# Nanobody edits against a DUF4442 domain-containing protein

Target, a DUF4442 domain-containing protein from Mycobacteriales: MSFFGKAYEPFVPFGGSDPDFAKLREVANGLAPHTEHNDIRIIDLDAERAVAQIPDVTHLHNHVGTVHAAALYLGAEFCAAAAFVGTAAAHLERVEWMVVRDCRAVYTRPATGTITATAAVDLRAVRELAARGEPGRLDVDAKAVLRDPGGAVVGKVYFDYVCQIS

Starting nanobody (VHH): EVQLVESGGGLVQPGGSLRLSCVGSGRTLNDLAVGWYRQAPGQEPEFLARILTDGKTRYADSVKGRFTISRDLAKSTVYLQMDYLKPEDTAVYYCNALDVRLVDEAWGQGTQVTVSS

Computed backbone of the complex, before any changes:
């Protein structure tokens, strides 16, 4: 439980009514060793969505030389979690933790070139967080779409998060 | 499904102005976040400006104070007013629209802007 709370506490100073999205992005990019080690980065963040890049490099390849489905999932999940930070920026002090409960990935094409993920969360969850006065659990739905450099969709990932609020 | 067409590019002298238009069809702009990007040959695309679904705007530092994004919901059009243009602003300019609920993204075909004396 404490690890989940620590994941969101570093964002709190940069949230609020006038969020510092550049600082929120910096915190996200320094958060987890796995994304940092693999150069999977949030490249843009605002109140409505996040964008991440997944590099086309040898250690992220599958056995046929395209970007591995697991790397695509990692980038998509990282992007969706960042999108939640951006969208819920006014309320981050109340977020104790958020974790993936369930997900569904659809891969439609081989992924070659630097892959871009764009992700957003269902705003109804953030409205519920804003309206709630008591601690509890909240379901957060999110979606990420992965595209190659030509703009072709190579995958989509749907997330069902559970979020504990104070 | 959103389809986007940019227009308003062309040749302009340094210090001049242009207004780019991005006309959308298929969806109301109320549901779309729209941004402008540019790409010079051999370079990665550069973010310029974005107008969110609630009308709030955001700008890259490189163009802040010179470029203004706006929209006309009735005409399904997003504008980029570019003032005090410099030779380094020469690029193909693209608009991008995102339906945030569906995470459905579209790009226009681009319009060339050339700033040269």

The site on the target combined a charged stretch, running from strand residue D44 into loop residues D46, E48 and R49, with a strand surface bearing T118, A120, D122, K143, V145 and R147. The nanobody's CDR2 faced the charged stretch, and its CDR3 reached across the strands. Numbering is sequential along each chain and follows no antibody scheme.

All structures and binding effects described here were predicted by computation, and none was measured in a laboratory. Each trial edited the nanobody and was compared with the current lead, initially the starting design.

## CDR2 and the charged loop

Trial 1 made the edit R50→K in CDR2, where the arginine formed a salt bridge with target D46 and lay against target R49 despite their like charges. The result was a large predicted loss. The variant could not be placed reliably on the target, suggesting that positive charge alone did not replace arginine's reach and flat guanidinium group.

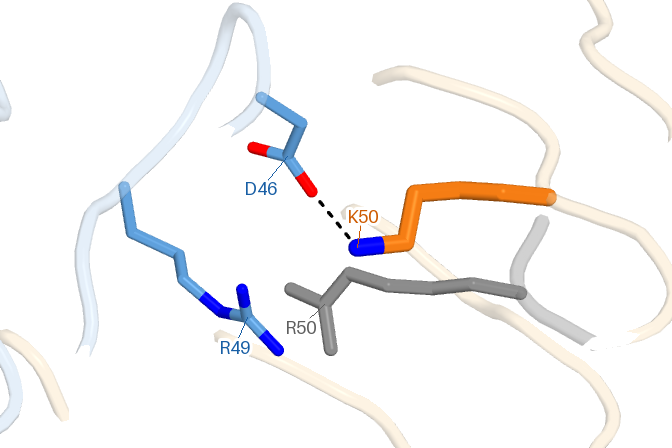
R50→K near target D46 and R49, with the old side chain in gray, the new one in orange and target residues in blue. Here and below, any dashes link polar atoms that lie close in one sampled model; a bond that most other predictions lack is treated as absent in the text.

Trial 2 tried R50→S, exchanging the same neighbor of target D46 and R49 for a small polar residue. This was computed to be strongly unfavorable. No dependable binding mode emerged, and serine was probably too short to reach the loop.

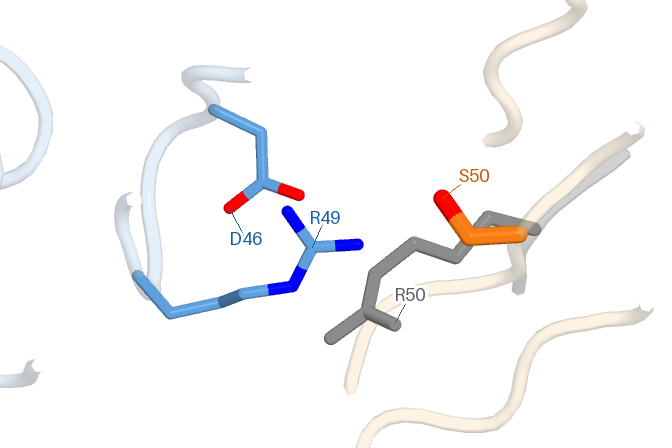
R50→S beside target D46 and R49.

In trial 3, L52→I changed a CDR2 leucine that rested against target E48. The variant was a much poorer predicted binder, with an uncertain placement. Branching nearer the backbone may have fitted badly, but the contacts did not explain so large an effect.

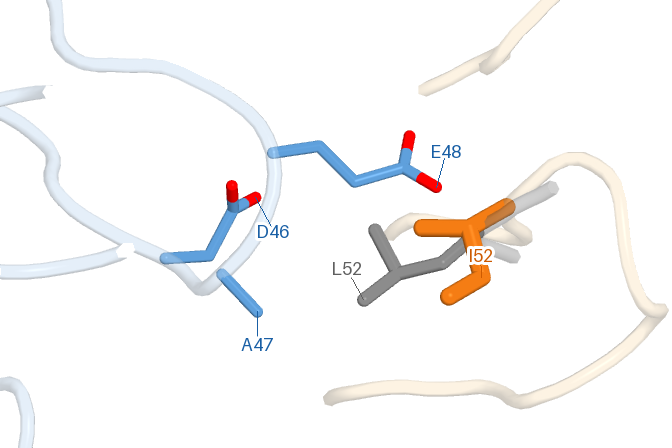
L52→I with target D46, A47 and E48.

## Across the strands and the loop

Trial 4, E105→K, reversed the charge of a CDR3 glutamate paired with target R147. It was predicted to be highly deleterious. The complex could not be modelled with confidence, plausibly because attraction to R147 had become repulsion.

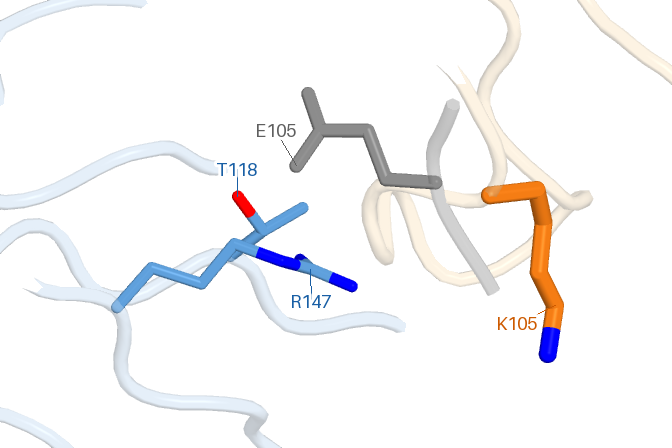
E105→K, laid onto the earlier design's pose, near target T118 and R147.

Trial 5 introduced A33→S in CDR1, where the alanine only grazed target E48. This brought a predicted gain, and the variant became the current lead. The serine also only grazed E48, and nanobody R50 lost its salt bridge with target D46. A hydroxyl may suit this acidic neighborhood, though no new bond from it accounted for the gain.

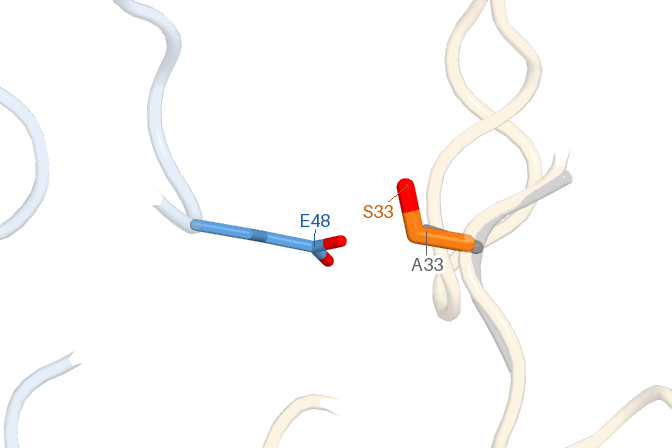
A33→S next to target E48.

Trial 6 combined R50→Y/T53→L/E105→L. R50 lay against target R49, T53 hydrogen-bonded to target E48, and E105 bonded to target T118 and R147. A large predicted loss followed, with no trustworthy model of the complex. Greasier side chains probably served these polar partners poorly, although no single edit could be blamed.

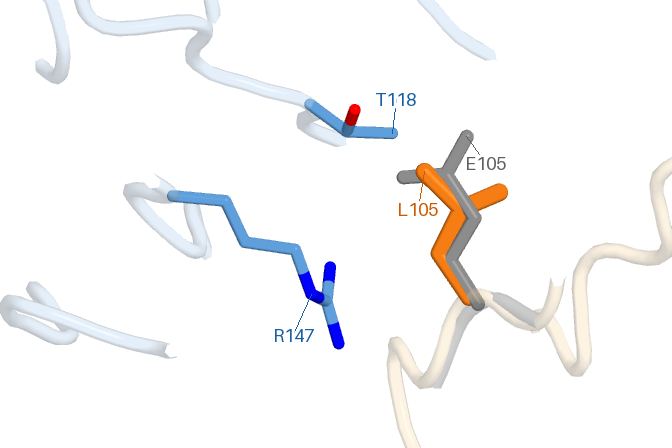
E105→L, laid onto the earlier design's pose, with target T118 and R147.

Trial 7 tested V103→K at a CDR3 valine nestled against target T118, K143 and V145. The edit was computed to be very unfavorable, and the binding mode became unclear. With CDR3 arranged as it was in this lead, the lysine may have sat too near K143 without an acidic partner.

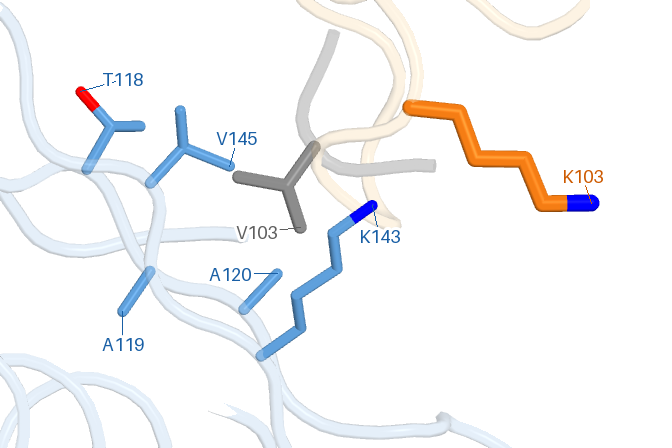
V103→K, laid onto the earlier design's pose, among target T118, A120, K143 and V145.

Trial 8 replaced both CDR2 arginines through R50→Q/R58→Y. R50 contacted target R49, while R58 formed salt bridges with target D44 and D46. This was a far poorer predicted binder and could not be positioned reliably. Losing positive charge opposite the acidic stretch was a likely cause, though the edits were not separated.

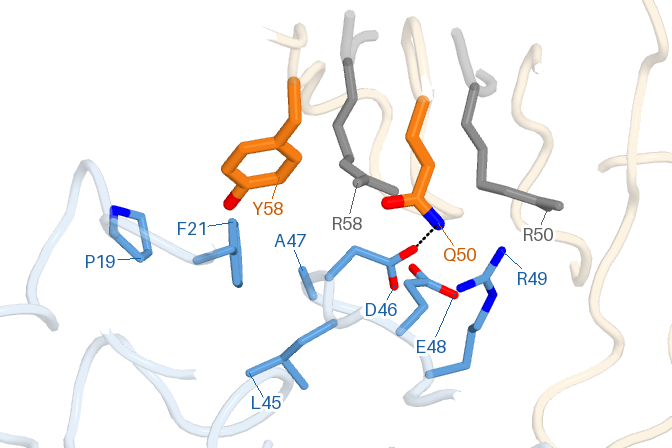
R50→Q/R58→Y with target F21, D46, E48 and R49.

Trial 9 made L52→Y/L98→F/E105→D. L52 touched target E48, CDR3 residue L98 touched target R49 and T118, and E105 bonded to target T118 and R147. The set was predicted to be beneficial, and all its edits were carried forward.

Y52 hydrogen-bonded to target D46 and lay against D46 and E48, while F98 added E48 to the leucine's contacts. D105 kept the glutamate's bonds, settled against T118 and added a backbone hydrogen bond with R147. Elsewhere, nanobody S33 gained a hydrogen bond to target E48 and framework Y37 gained one to target D44, while T53 let go of E48. Broader aromatic surfaces and a shorter acid may have seated the nanobody more snugly, but the credit belonged to the set.

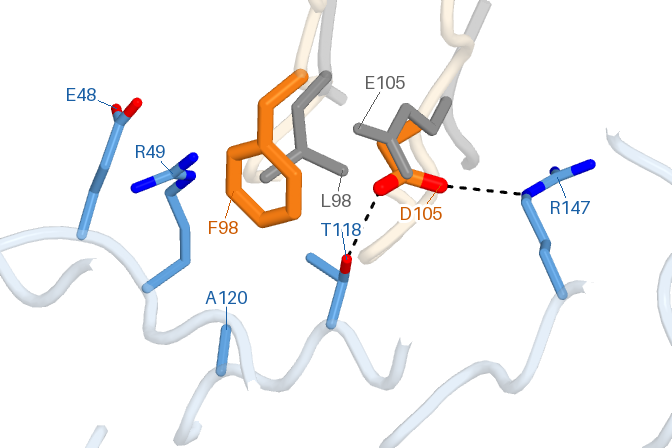
L98→F/E105→D with target E48, R49, T118, A120 and R147.

## CDR3 and its neighbors

Trial 10 applied F98→W/L102→I/D105→S. F98 covered target E48, R49 and T118, L102 made a backbone hydrogen bond with target K143, and D105 engaged target T118 and R147. The outcome was a large predicted loss. I102 and S105 retained the hydrogen bonds, but the salt bridge with R147 vanished. W98 touched target A120 and left E48, which also lost its hydrogen bond with nanobody S33 and the salt bridge it had by then formed with nanobody R50. The bulkier ring, the missing charge or both could have been responsible.

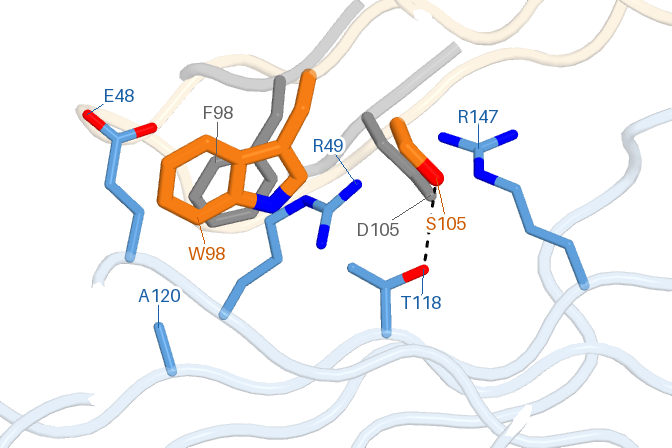
F98→W/D105→S with target E48, R49, T118, A120 and R147.

Trial 11, F98→K/D104→M, changed the ring lying over target E48, R49 and T118, together with an aspartate then paired with target R147. It was computed to be strongly unfavorable, leaving no credible arrangement of the complex. Putting lysine near R49 and removing an acid near R147 may both have worsened the charge match.

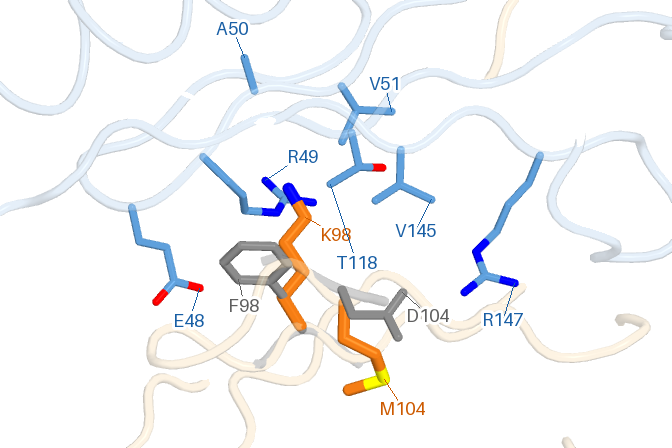
F98→K/D104→M, laid onto the earlier design's pose, with target E48, R49, T118 and R147.

Trial 12 paired V103→K/D104→E. In the current lead, V103 touched target A120 and K143, with a backbone hydrogen bond to the latter, and D104 paired with target R147. The variant was a better predicted binder and took over as lead.

K103 stretched along target A120, V121 and K143 to form a salt bridge with target D122. E104 bridged to target K143 and K156 instead of R147, and nanobody V100 gained contact with target E48. The contrast with trial 7 suggested that the lysine depended on context: the longer acid may have offset the positive charge nearby, or the edits from trial 9 may have repositioned CDR3.

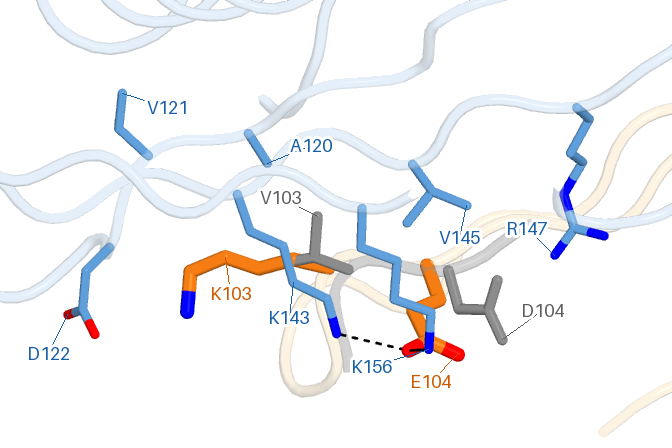
V103→K/D104→E with target A120, D122, K143, R147 and K156.

## Around target E48 and the flanking charges

Trial 13 made S33→P/F98→L. S33 hydrogen-bonded to target E48, and F98 spanned target E48, R49, T118 and A120. The pair was predicted to be severely deleterious, and the nanobody's position was left in doubt. Earlier leads had accommodated L98, so suspicion fell more on proline, which lacks the hydroxyl and constrains the backbone, but it was not tested alone.

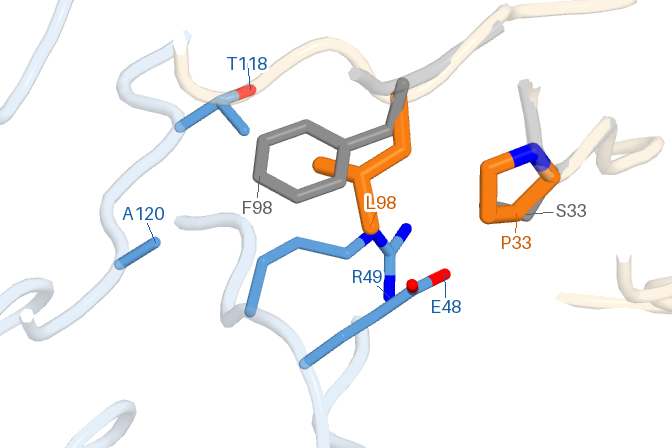
S33→P/F98→L, laid onto the earlier design's pose, with target E48, R49, T118 and A120.

In trial 14, Y52→G/D105→E altered the tyrosine contacting target D46 and E48 and the aspartate bonded to target T118 and R147. This gave a predicted loss. G52 scarcely reached E48, and E105 kept R147 but lost T118. Nanobody T53 regained its bonds to E48, while S33 and Y37 lost theirs to target E48 and D44. The interface seemed to slip back toward its arrangement before trial 9, supporting the value of Y52 and D105 as a pair.

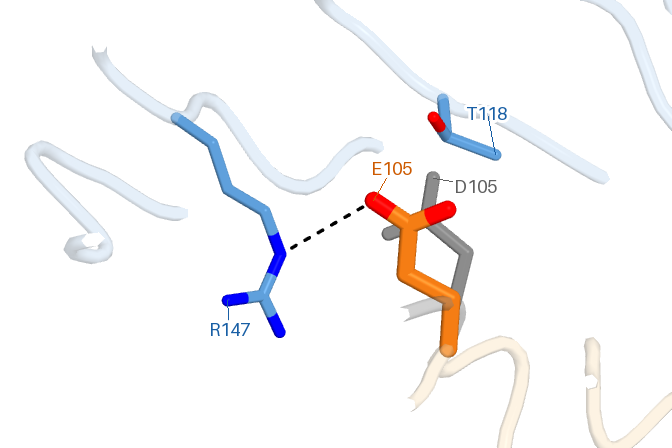
D105→E beside target T118 and R147.

Trial 15 combined R50→M/Y52→S/L102→W. R50 paired with target E48 and leaned on target R49, Y52 contacted target D46 and E48, and L102 bonded through the backbone with target K143. The variant was a much poorer predicted binder. M50 and S52 only brushed the charged stretch, while W102 kept the backbone bond. Salt bridges from nanobody E44 to target R41 and from nanobody K103 to target D122 also disappeared, as did F98's contact with E48. A weaker CDR2 hold may have loosened the whole interface.

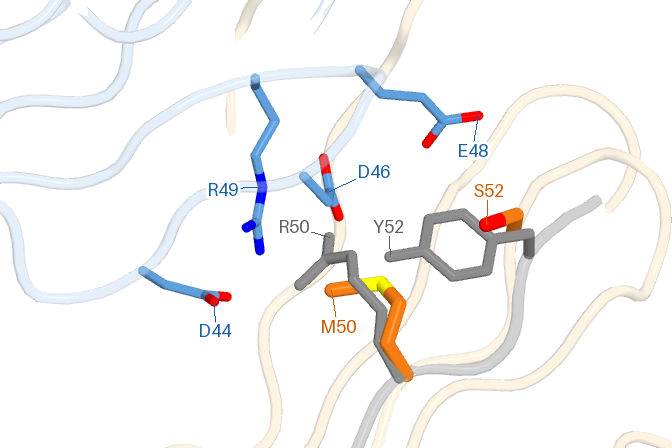
R50→M/Y52→S with target D44, D46, E48 and R49.

Trial 16 tried R50→G/L102→M, again changing the arginine at target E48 and R49 and the leucine bonded to target K143. It was computed to be highly unfavorable, with no convincing placement. Because the L102 bond used the backbone, removing the arginine was the likelier cause.

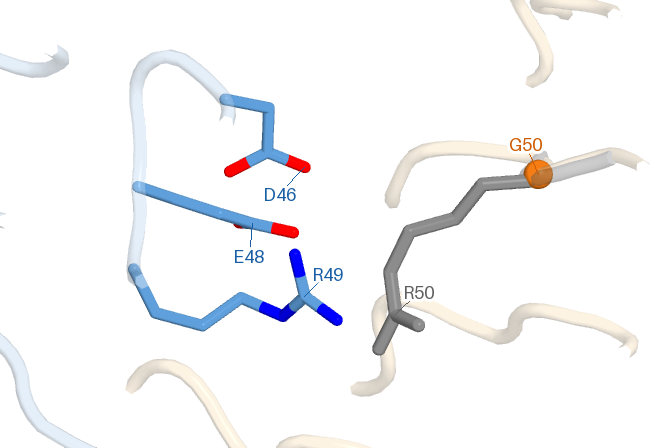
R50→G, laid onto the earlier design's pose, near target D46, E48 and R49.

Trial 17 made R58→F/V100→I/E104→D. R58 paired with target D44 and D46, V100 touched target E48, and E104 paired with target K143 and K156. A large predicted loss resulted. F58 merely skimmed target F21, and I100 stayed against E48. D104 turned to target V145 and R147, and nanobody K103 lost target D122. This fitted the idea that E104 supported K103, although losing R58's salt bridges could have mattered as much.

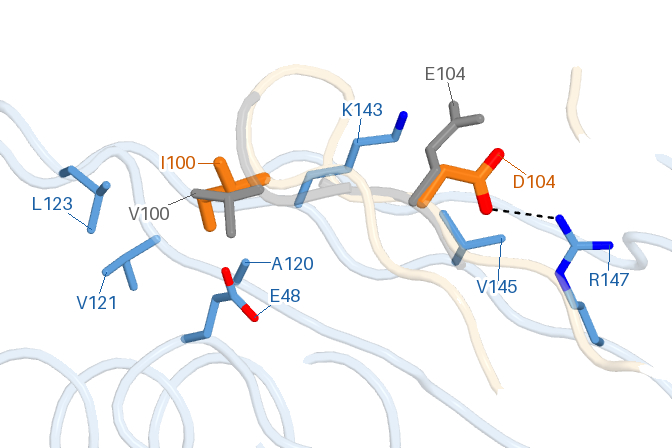
V100→I/E104→D with target E48, K143, V145 and R147.

## The assembled interface

The best design overall came from trial 12 and carried A33→S/L52→Y/L98→F/V103→K/D104→E/E105→D. It was a far better predicted binder than the starting nanobody, and its interface was modelled with confidence.

Final nanobody: EVQLVESGGGLVQPGGSLRLSCVGSGRTLNDLSVGWYRQAPGQEPEFLARIYTDGKTRYADSVKGRFTISRDLAKSTVYLQMDYLKPEDTAVYYCNAFDVRLKEDAWGQGTQVTVSS

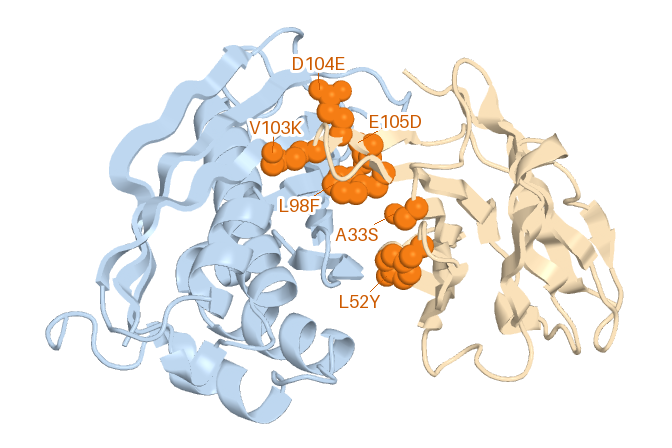
The final complex, with the target in pale blue, the nanobody in pale orange and side chains that differ from the start as orange spheres.

At the target's acidic stretch, the predictions favored arginines at nanobody positions 50 and 58, with R50 facing target E48 and R58 facing target D44 and D46. Every variant lacking either arginine was a large predicted loss, even with lysine at 50. Nanobody S33, Y37 and Y52 supplied hydrogen bonds to the same acids, and F98 covered the surface from the target's loop to its T118 and A120.

On the strands, the predictions favored matching both charge and length: a short acid at nanobody 105 for target T118 and R147, a longer one at 104 for target K143 and K156, and, in their company, lysine at 103 for target D122. Nanobody position 102 bonded through its backbone, and its side-chain preference remained unresolved.

The predictions argued against isoleucine at nanobody 52, a positive charge at 105, and K103 without its supporting edits. With less certainty, since these came only in combinations, they also disfavored proline at 33, small residues at 52, replacing F98, and uncharged side chains at 104 or 105.